The binder covers a patch of a bacterial transposase IS200-like domain-containing protein where helices and loops present aromatic and aliphatic side chains alongside charged ones. It is a 65-residue minibinder with two helices joined by a loop.

Target sequence: MRKTRILQQGATYHVVAKSNRGEFILNSDEMKEMFLCILERAKKKFNFKLKHYCIMSNHIHLLIEPAPGTSLSKLMQWILSVFAIHFNKMFGLIGHVWYDRFKSKIIRSFQQLINTLQYISDNPVKAGICKESRNYAYSGLYEFKRKRYRLLNPEIYFLWLNLII

Starting binder: SLSPDEREYFEQNPRVVAGAKQMTIDLLKSGELKSKRMRRKAHQLVVSLEEKSAELKRERAEAEQ

Predicted starting complex, target first:
Amino acid sequence: MRKTRILQQGATYHVVAKSNRGEFILNSDEMKEMFLCILERAKKKFNFKLKHYCIMSNHIHLLIEPAPGTSLSKLMQWILSVFAIHFNKMFGLIGHVWYDRFKSKIIRSFQQLINTLQYISDNPVKAGICKESRNYAYSGLYEFKRKRYRLLNPEIYFLWLNLII
Amino acid sequence: SLSPDEREYFEQNPRVVAGAKQMTIDLLKSGELKSKRMRRKAHQLVVSLEEKSAELKRERAEAEQ
Repeated sequence: MRKTRILQQGATYHVVAKSNRGEFILNSDEMKEMFLCILERAKKKFNFKLKHYCIMSNHIHLLIEPAPGTSLSKLMQWILSVFAIHFNKMFGLIGHVWYDRFKSKIIRSFQQLINTLQYISDNPVKAGICKESRNYAYSGLYEFKRKRYRLLNPEIYFLWLNLII
Repeated sequence: SLSPDEREYFEQNPRVVAGAKQMTIDLLKSGELKSKRMRRKAHQLVVSLEEKSAELKRERAEAEQ
């Protein structure tokens, strides 16, 4: 059995984390930008590739490949906990911000990877927030189109957009 | 697909060009591209990225003179 080299370095995961009770904990630009800043801090603390993302008002999607030796669970626990601490402090709240721990699904093929990229990108369109996925400011696709790669490892977009779309 | 401006931007970054080329080669080797059309497109992409890589090397060498 042979995995493709695009999946050989370590497993790639589709990660979803949802707010408690579907609350719009990420409704404002300020909160979405804070989440992105936390991701940037995570890149300094943990070794991983961020291949795609979308930050919705009550949940987030990440397409993420932890480096060998980096625990996805510890990485995600850190990200979600840091956000929750800041959110609760900002609004004078206590208790759970996220519904549960994150959910993850391992990506096992190129076709699954492409389907997942499309699925994540289409979230704002399906939610009626925008007409075209490329126009949603809190998606990796938006940053890619604007040549801003401080968070992204953008190579897969090049293949996706040249071969598939 | 990528716009001409987006493609030009990526193709000026040697690490992105090299990474995209290798990823495409690995995809071809994997056997996951079942369609002859898709394999042809992937082969063409590798050729294009190799040509860009050579162009970037020539431009750097000329700038260092």

All structures, and all verdicts on binding, are computed rather than measured. Each binder mutant is made from and compared with the reference, the best design so far, which is initially the starting binder.

What happens with glycine in place of Leu27? The modelled interaction gets weaker. Leu27, in the first helix, rests against target Phe110, and the mutant cannot be placed reliably on the target. Glycine removes the side chain and favors helices poorly, and either effect could contribute.

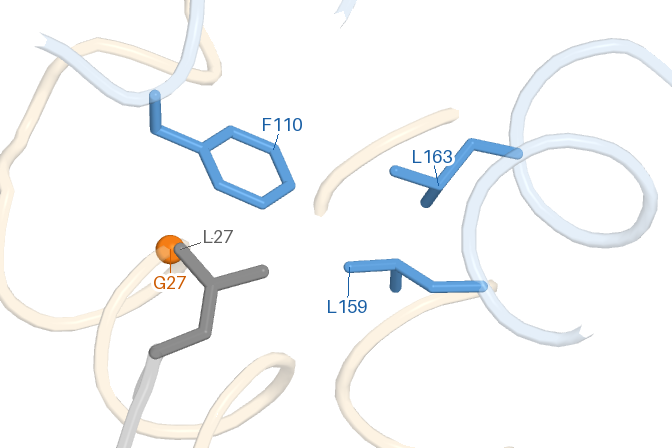
Glycine (orange) in place of Leu27 (gray), with target Phe110, Leu159 and Leu163 in blue. Only one of the repeated predictions is pictured each time, with dashes for its possible hydrogen bonds; only those that persist from model to model count as bonds in the text.

How does glutamine in place of Glu55 fare? It comes out far ahead in the prediction and becomes the reference. Neither side chain at this second-helix position keeps contact with the target, but the binder shifts. Its Asp5 gains a salt bridge to target Arg148, while Gln12 and Asn13 hydrogen-bond to the backbone of target Tyr149 and Lys147, respectively. Binder Phe10 leaves target Tyr149, and Glu32 leaves target Ser109. The new polar contacts may explain the gain, though how removing this charge produces them is unclear.

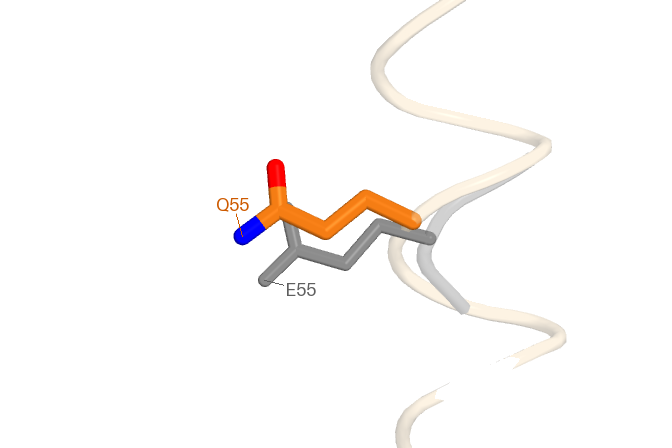
Glutamine in place of Glu55, with the old binder laid onto the new pose and no target residue close enough to draw.

What about threonine in place of Ser3, leucine in place of Ala42 and proline in place of Val47? This mutant underperforms badly in silico. Of the original residues, only Ala42 reaches the target, grazing its Leu163. The mutant has no dependable bound arrangement, so contacts cannot identify the responsible change.

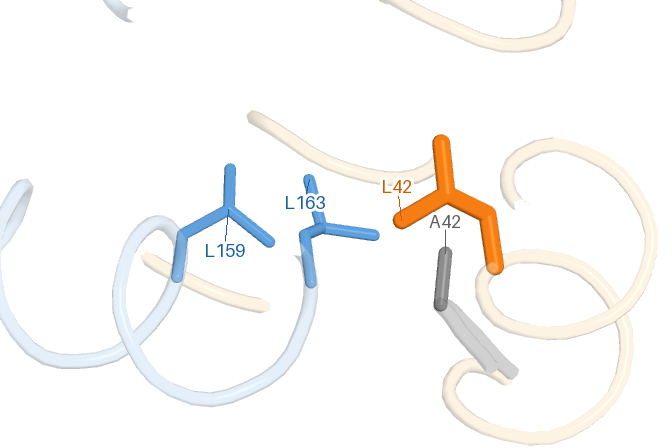
Leucine in place of Ala42, beside target Leu159 and Leu163.

And leucine in place of Pro14, glutamate in place of Lys36 and leucine in place of Ala42? The modelled interaction gets stronger, and all three changes are kept. In the second helix, Leu42 packs against target Leu163, which alanine only brushes, while positions 14 and 36 still make no lasting contact. Binder Leu27 gains contact with target Thr4, and the Lys41 backbone bonds to target Asn162, though the Asp5 salt bridge and Asn13 hydrogen bond disappear. Fuller hydrophobic packing is a plausible cause, but no change is isolated.

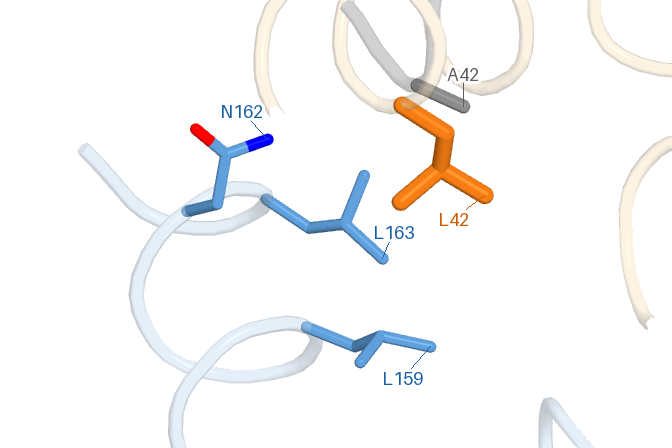
Leucine in place of Ala42, with target Leu159, Asn162 and Leu163.

What does tyrosine in place of Ala20 do? It comes out far behind in the prediction. Ala20, in the first helix, sits against target Glu155 and Phe158. Tyrosine reaches target Phe158, Leu159 and Ile165 and bonds to the Leu163 backbone, but the binder moves, separating its Leu27, Leu33 and Met38 from target Thr4, Phe110 and Leu163, respectively. The ring seems too large for the original fit.

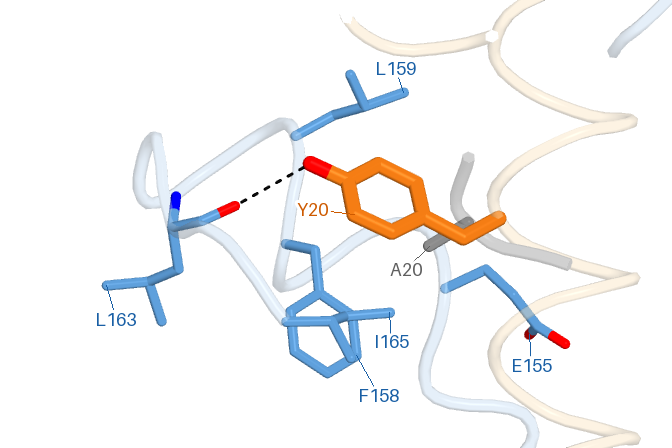
Tyrosine in place of Ala20, among target Glu155, Phe158, Leu159, Leu163 and Ile165.

How about tryptophan in place of Val16? The modelled interaction gets much weaker. This first-helix valine touches target Tyr149, Pro154 and Phe158, and tryptophan trades Phe158 for Glu155. Binder Tyr9 picks up target Arg148, but Lys41 loses its backbone bond to target Asn162. A compact side chain probably fits better beside these rings.

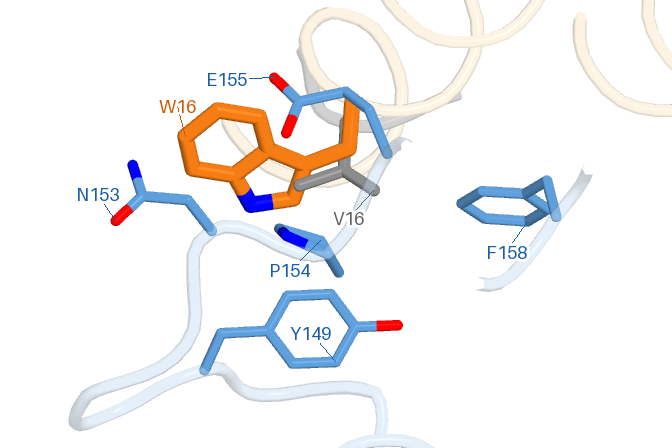
Tryptophan in place of Val16, near target Tyr149, Pro154, Glu155 and Phe158.

What follows from isoleucine in place of Leu27, serine in place of Leu45 and tyrosine in place of Leu49? The mutant underperforms in silico. Ile27 retains target Thr4 and Phe110, and Tyr49 keeps target Phe158 while adding a hydrogen bond to Asn162. However, Leu45 packs against target Leu159 and Asn162, whereas serine only skims Asn162. The binder's Lys41 backbone bond also goes. Lost packing at position 45 is a reasonable but unproven cause.

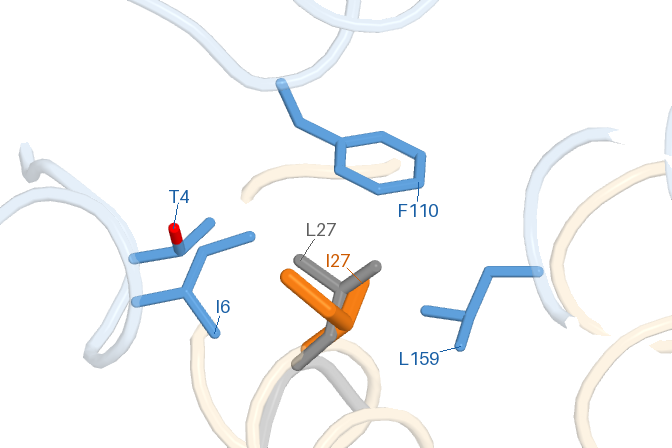
Isoleucine in place of Leu27, with target Thr4, Ile6, Phe110 and Leu159.

Where do arginine in place of Gln12, serine in place of Met38 and tyrosine in place of Leu49 leave the binder? Far behind in the prediction. Arg12 makes fuller contact with target Tyr149, and Tyr49 adds a bond to the backbone of target Phe158, but Ser38 gives up methionine's contact with target Leu163. Binder Leu27 trades target Thr4 for Leu159, Ala20 loses target Glu155, and the Lys41 backbone bond breaks. Losing methionine's hydrophobic surface may matter, though the changes cannot be separated.

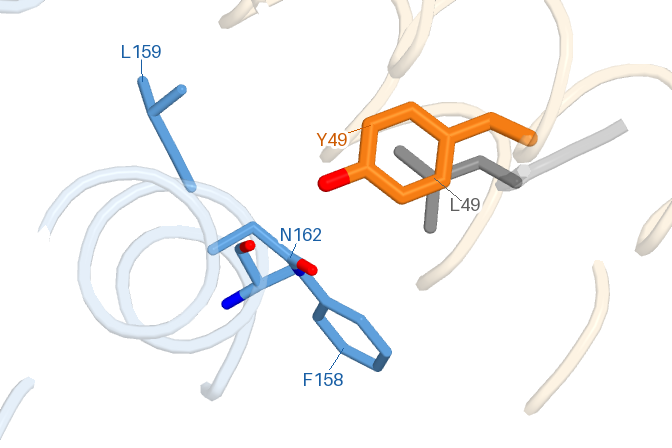
Tyrosine in place of Leu49, beside target Phe158, Leu159 and Asn162.

What of valine in place of Thr24, threonine in place of Lys41 and methionine in place of Leu49? The modelled interaction weakens sharply. Val24 increases contact with target Leu159, and Met49 retains target Phe158. Lys41 hydrogen-bonds to target Asn162, Leu163 and Ile165, whereas threonine scarcely reaches the first two, and binder Leu42 also loses target Leu163. A beta-branched residue may unsettle this stretch of helix, but the other changes could contribute.

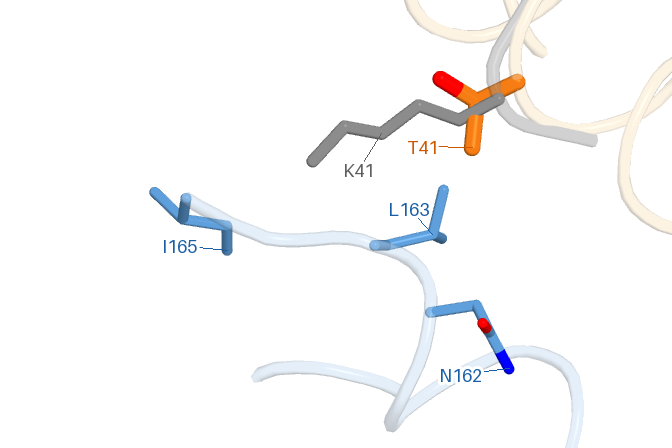
Threonine in place of Lys41, with target Asn162, Leu163 and Ile165.

How does tyrosine in place of Met23 compare? It comes out about level in the prediction and is not kept. From the first helix, methionine spans target Ile6, Glu155, Ile156 and Leu159. Tyrosine retains only the last two, and binder Leu27 loses target Thr4. The broad ring may compensate by covering those two hydrophobic side chains.

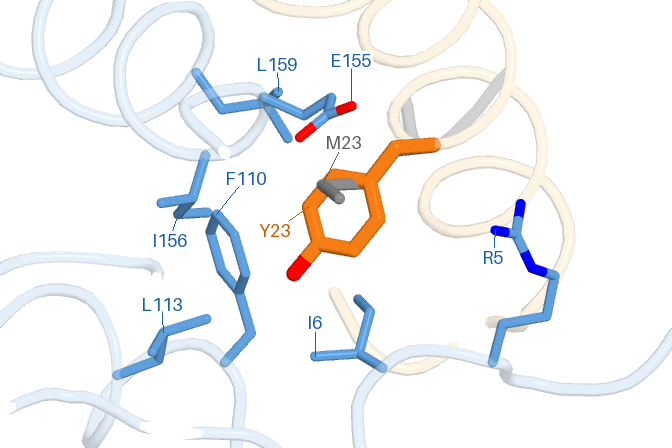
Tyrosine in place of Met23, among target Ile6, Glu155, Ile156 and Leu159.

What happens with proline in place of Val47 alone? The mutant outperforms the reference in silico and replaces it. Neither residue has a stable target contact, yet binder Asp5 and Tyr9 now engage target Arg148, and Asn13 again bonds to the backbone of target Lys147. Proline can bend a helix, so the effect may be indirect. Both Pro47 and Leu42 are thus tolerated here, suggesting that their earlier setback involves Thr3 or the different sequence background.

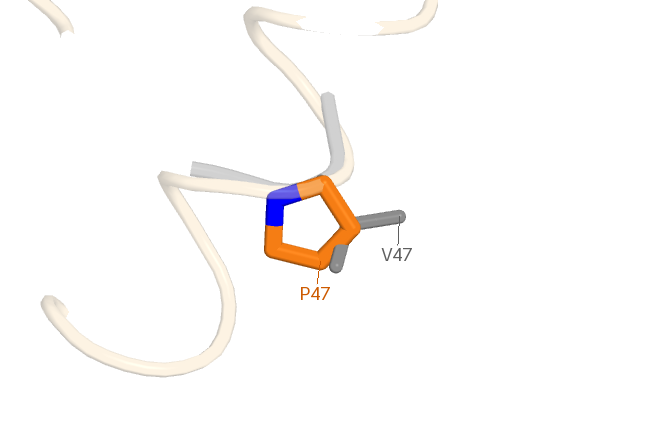
Proline in place of Val47, with no target residue near enough to draw.

And alanine in place of Leu49? The modelled interaction gets much weaker. Leucine reaches from the second helix to target Phe158, while alanine holds no contact. Binder Asp5 and Tyr9 also lose target Arg148, and Gln12 loses its bond to target Tyr149. Hydrophobic cover for Phe158 appears to support the wider interface.

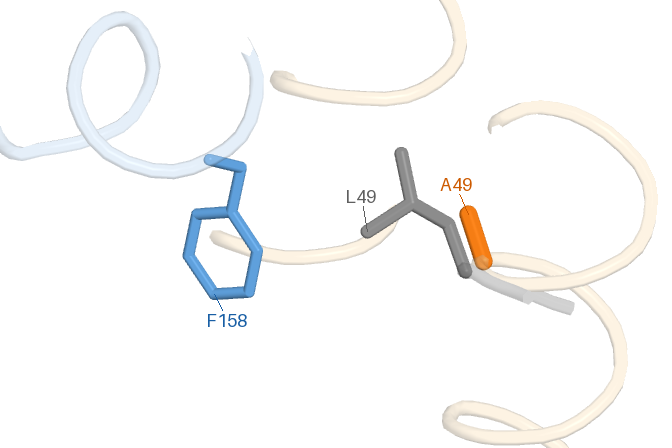
Alanine in place of Leu49, with target Phe158.

What is the effect of asparagine in place of Asp26? Predicted binding is about the same, and the reference stays. The first-helix aspartate lies against target Arg5 and forms a salt bridge with it, and neutral asparagine loses both contacts. The bridge seems to add little, perhaps because water competes for the charges.

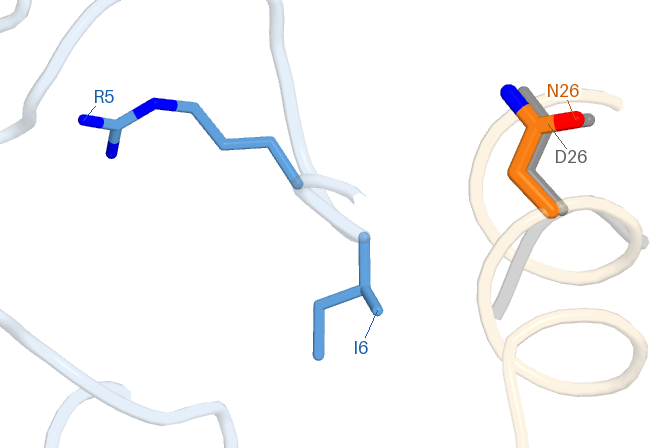
Asparagine in place of Asp26, near target Arg5 and Ile6.

How do lysine in place of Ala20, leucine in place of Glu32 and tryptophan in place of Arg37 fare? They underperform heavily in silico, leaving the binder's placement uncertain. In the reference, Ala20 meets target Glu155 and Phe158, loop residue Glu32 bonds to the backbone of target Thr4 and Phe110, and Arg37 grazes target Leu163 and Ile165. Crowding at position 20 would agree with the tyrosine result, but leucine's inability to form side-chain hydrogen bonds could also matter.

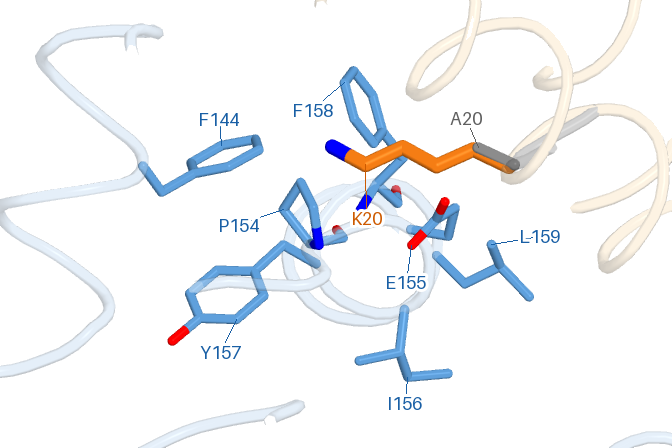
Lysine in place of Ala20, with the mutant laid onto the earlier pose near target Glu155, Phe158 and Leu159.

What about leucine in place of Lys41? The modelled interaction is essentially unchanged, and the change is not kept. Both residues pack against target Leu163 and bond through their own backbone to target Asn162. Neither contact requires a positive charge, which probably explains the tolerance.

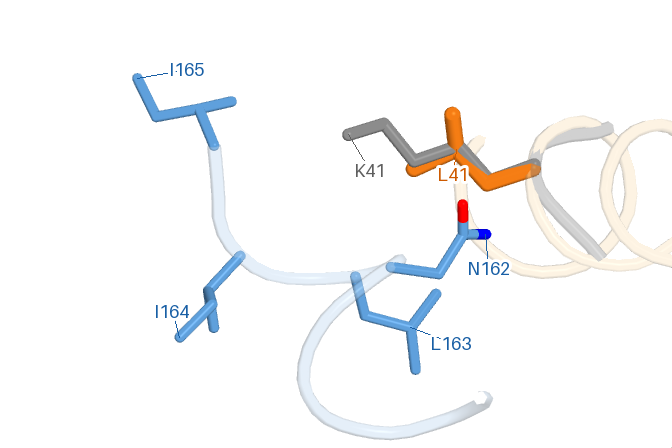
Leucine in place of Lys41, beside target Asn162, Leu163, Ile164 and Ile165.

What does alanine in place of Glu64 do? It roughly ties in the prediction, so the reference stands. Neither residue engages the target from this end of the second helix. Binder Arg37 gains a bond to the backbone of target Leu163, without evident benefit.

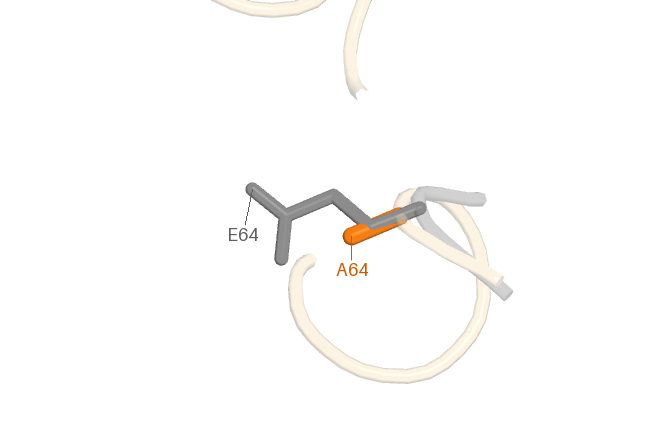
Alanine in place of Glu64, with no target residue close enough to show.

How about tyrosine in place of Asn13, arginine in place of Gly19 and phenylalanine in place of Leu42? This mutant comes out behind in the prediction. Tyr13 replaces a hydrogen bond to target Lys147 with packing against Lys147 and Tyr149. Arg19 forms a salt bridge with target Glu155, which glycine hardly reaches, and Phe42 adds target Phe110 to Leu159 and Leu163. Binder Asp5 and Tyr9, however, lose target Arg148, which may outweigh these additions.

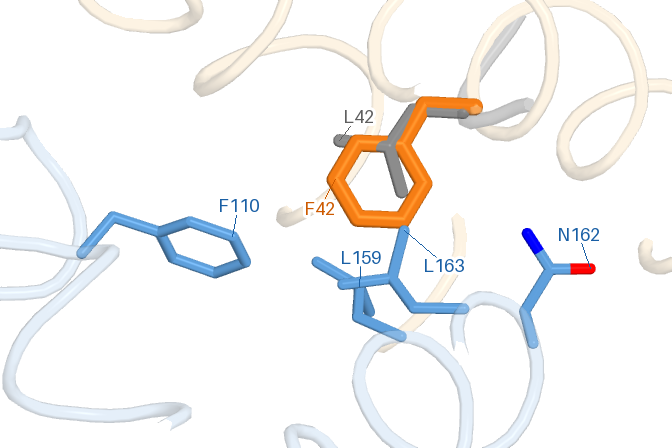
Phenylalanine in place of Leu42, with target Phe110, Leu159, Asn162 and Leu163.

What comes of isoleucine in place of Met23, isoleucine in place of Leu33 and tryptophan in place of Leu49? The modelled interaction gets far weaker. Ile23 loses target Ile6 and Ile156, Ile33 keeps only a glancing contact with target Phe110, and Trp49 stays on target Phe158. Binder Glu32 gains target Ser109, but contacts with target Lys147 and Arg148 vanish. Poorer packing at several sites may be responsible.

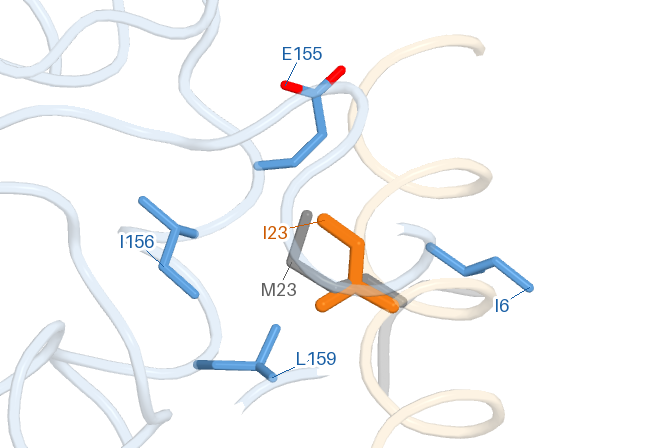
Isoleucine in place of Met23, among target Ile6, Glu155, Ile156 and Leu159.

The best design overall carries leucine in place of Pro14, glutamate in place of Lys36, leucine in place of Ala42, proline in place of Val47 and glutamine in place of Glu55. It far outperforms the starting binder in silico, and its interface is predicted with confidence.

Final binder: SLSPDEREYFEQNLRVVAGAKQMTIDLLKSGELKSERMRRKLHQLVPSLEEKSAQLKRERAEAEQ

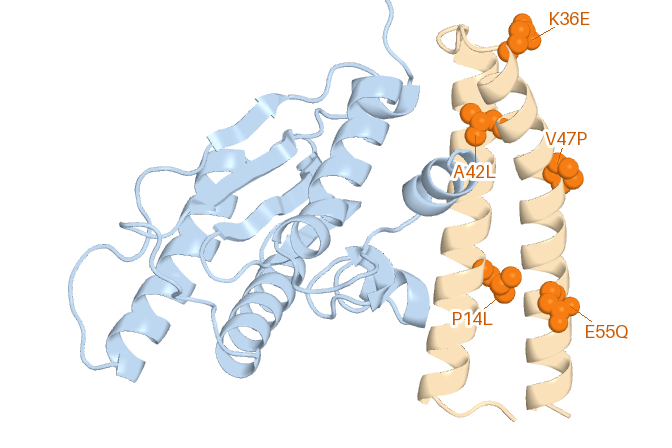
The final complex, with the target pale blue, the binder pale orange and side chains that differ from the start as orange spheres.

Against this target, the predictions favor a closely fitted hydrophobic face. Around target Phe158, single changes support a compact side chain at binder position 16, a small one at 20 and one with leucine's reach at 49. They also support leucine at 27 against target Phe110. Binder Leu33, Met38, Leu42 and Leu45 extend this face across target Phe110, Leu159 and Leu163, though their evidence comes only from combined changes.

At the edges, the favored design has binder Asp5, Tyr9, Gln12 and Asn13 engaging target Lys147 to Tyr149, and Glu32 bonding to the target backbone. Pro47 and Gln55 appear to help from outside the interface. There is latitude for tyrosine at 23, asparagine at 26 and leucine at 41. The predictions argue against bulky rings at 16 or 20, against stripping the side chains at 27 or 49, and against adding local contacts at the expense of the fit elsewhere.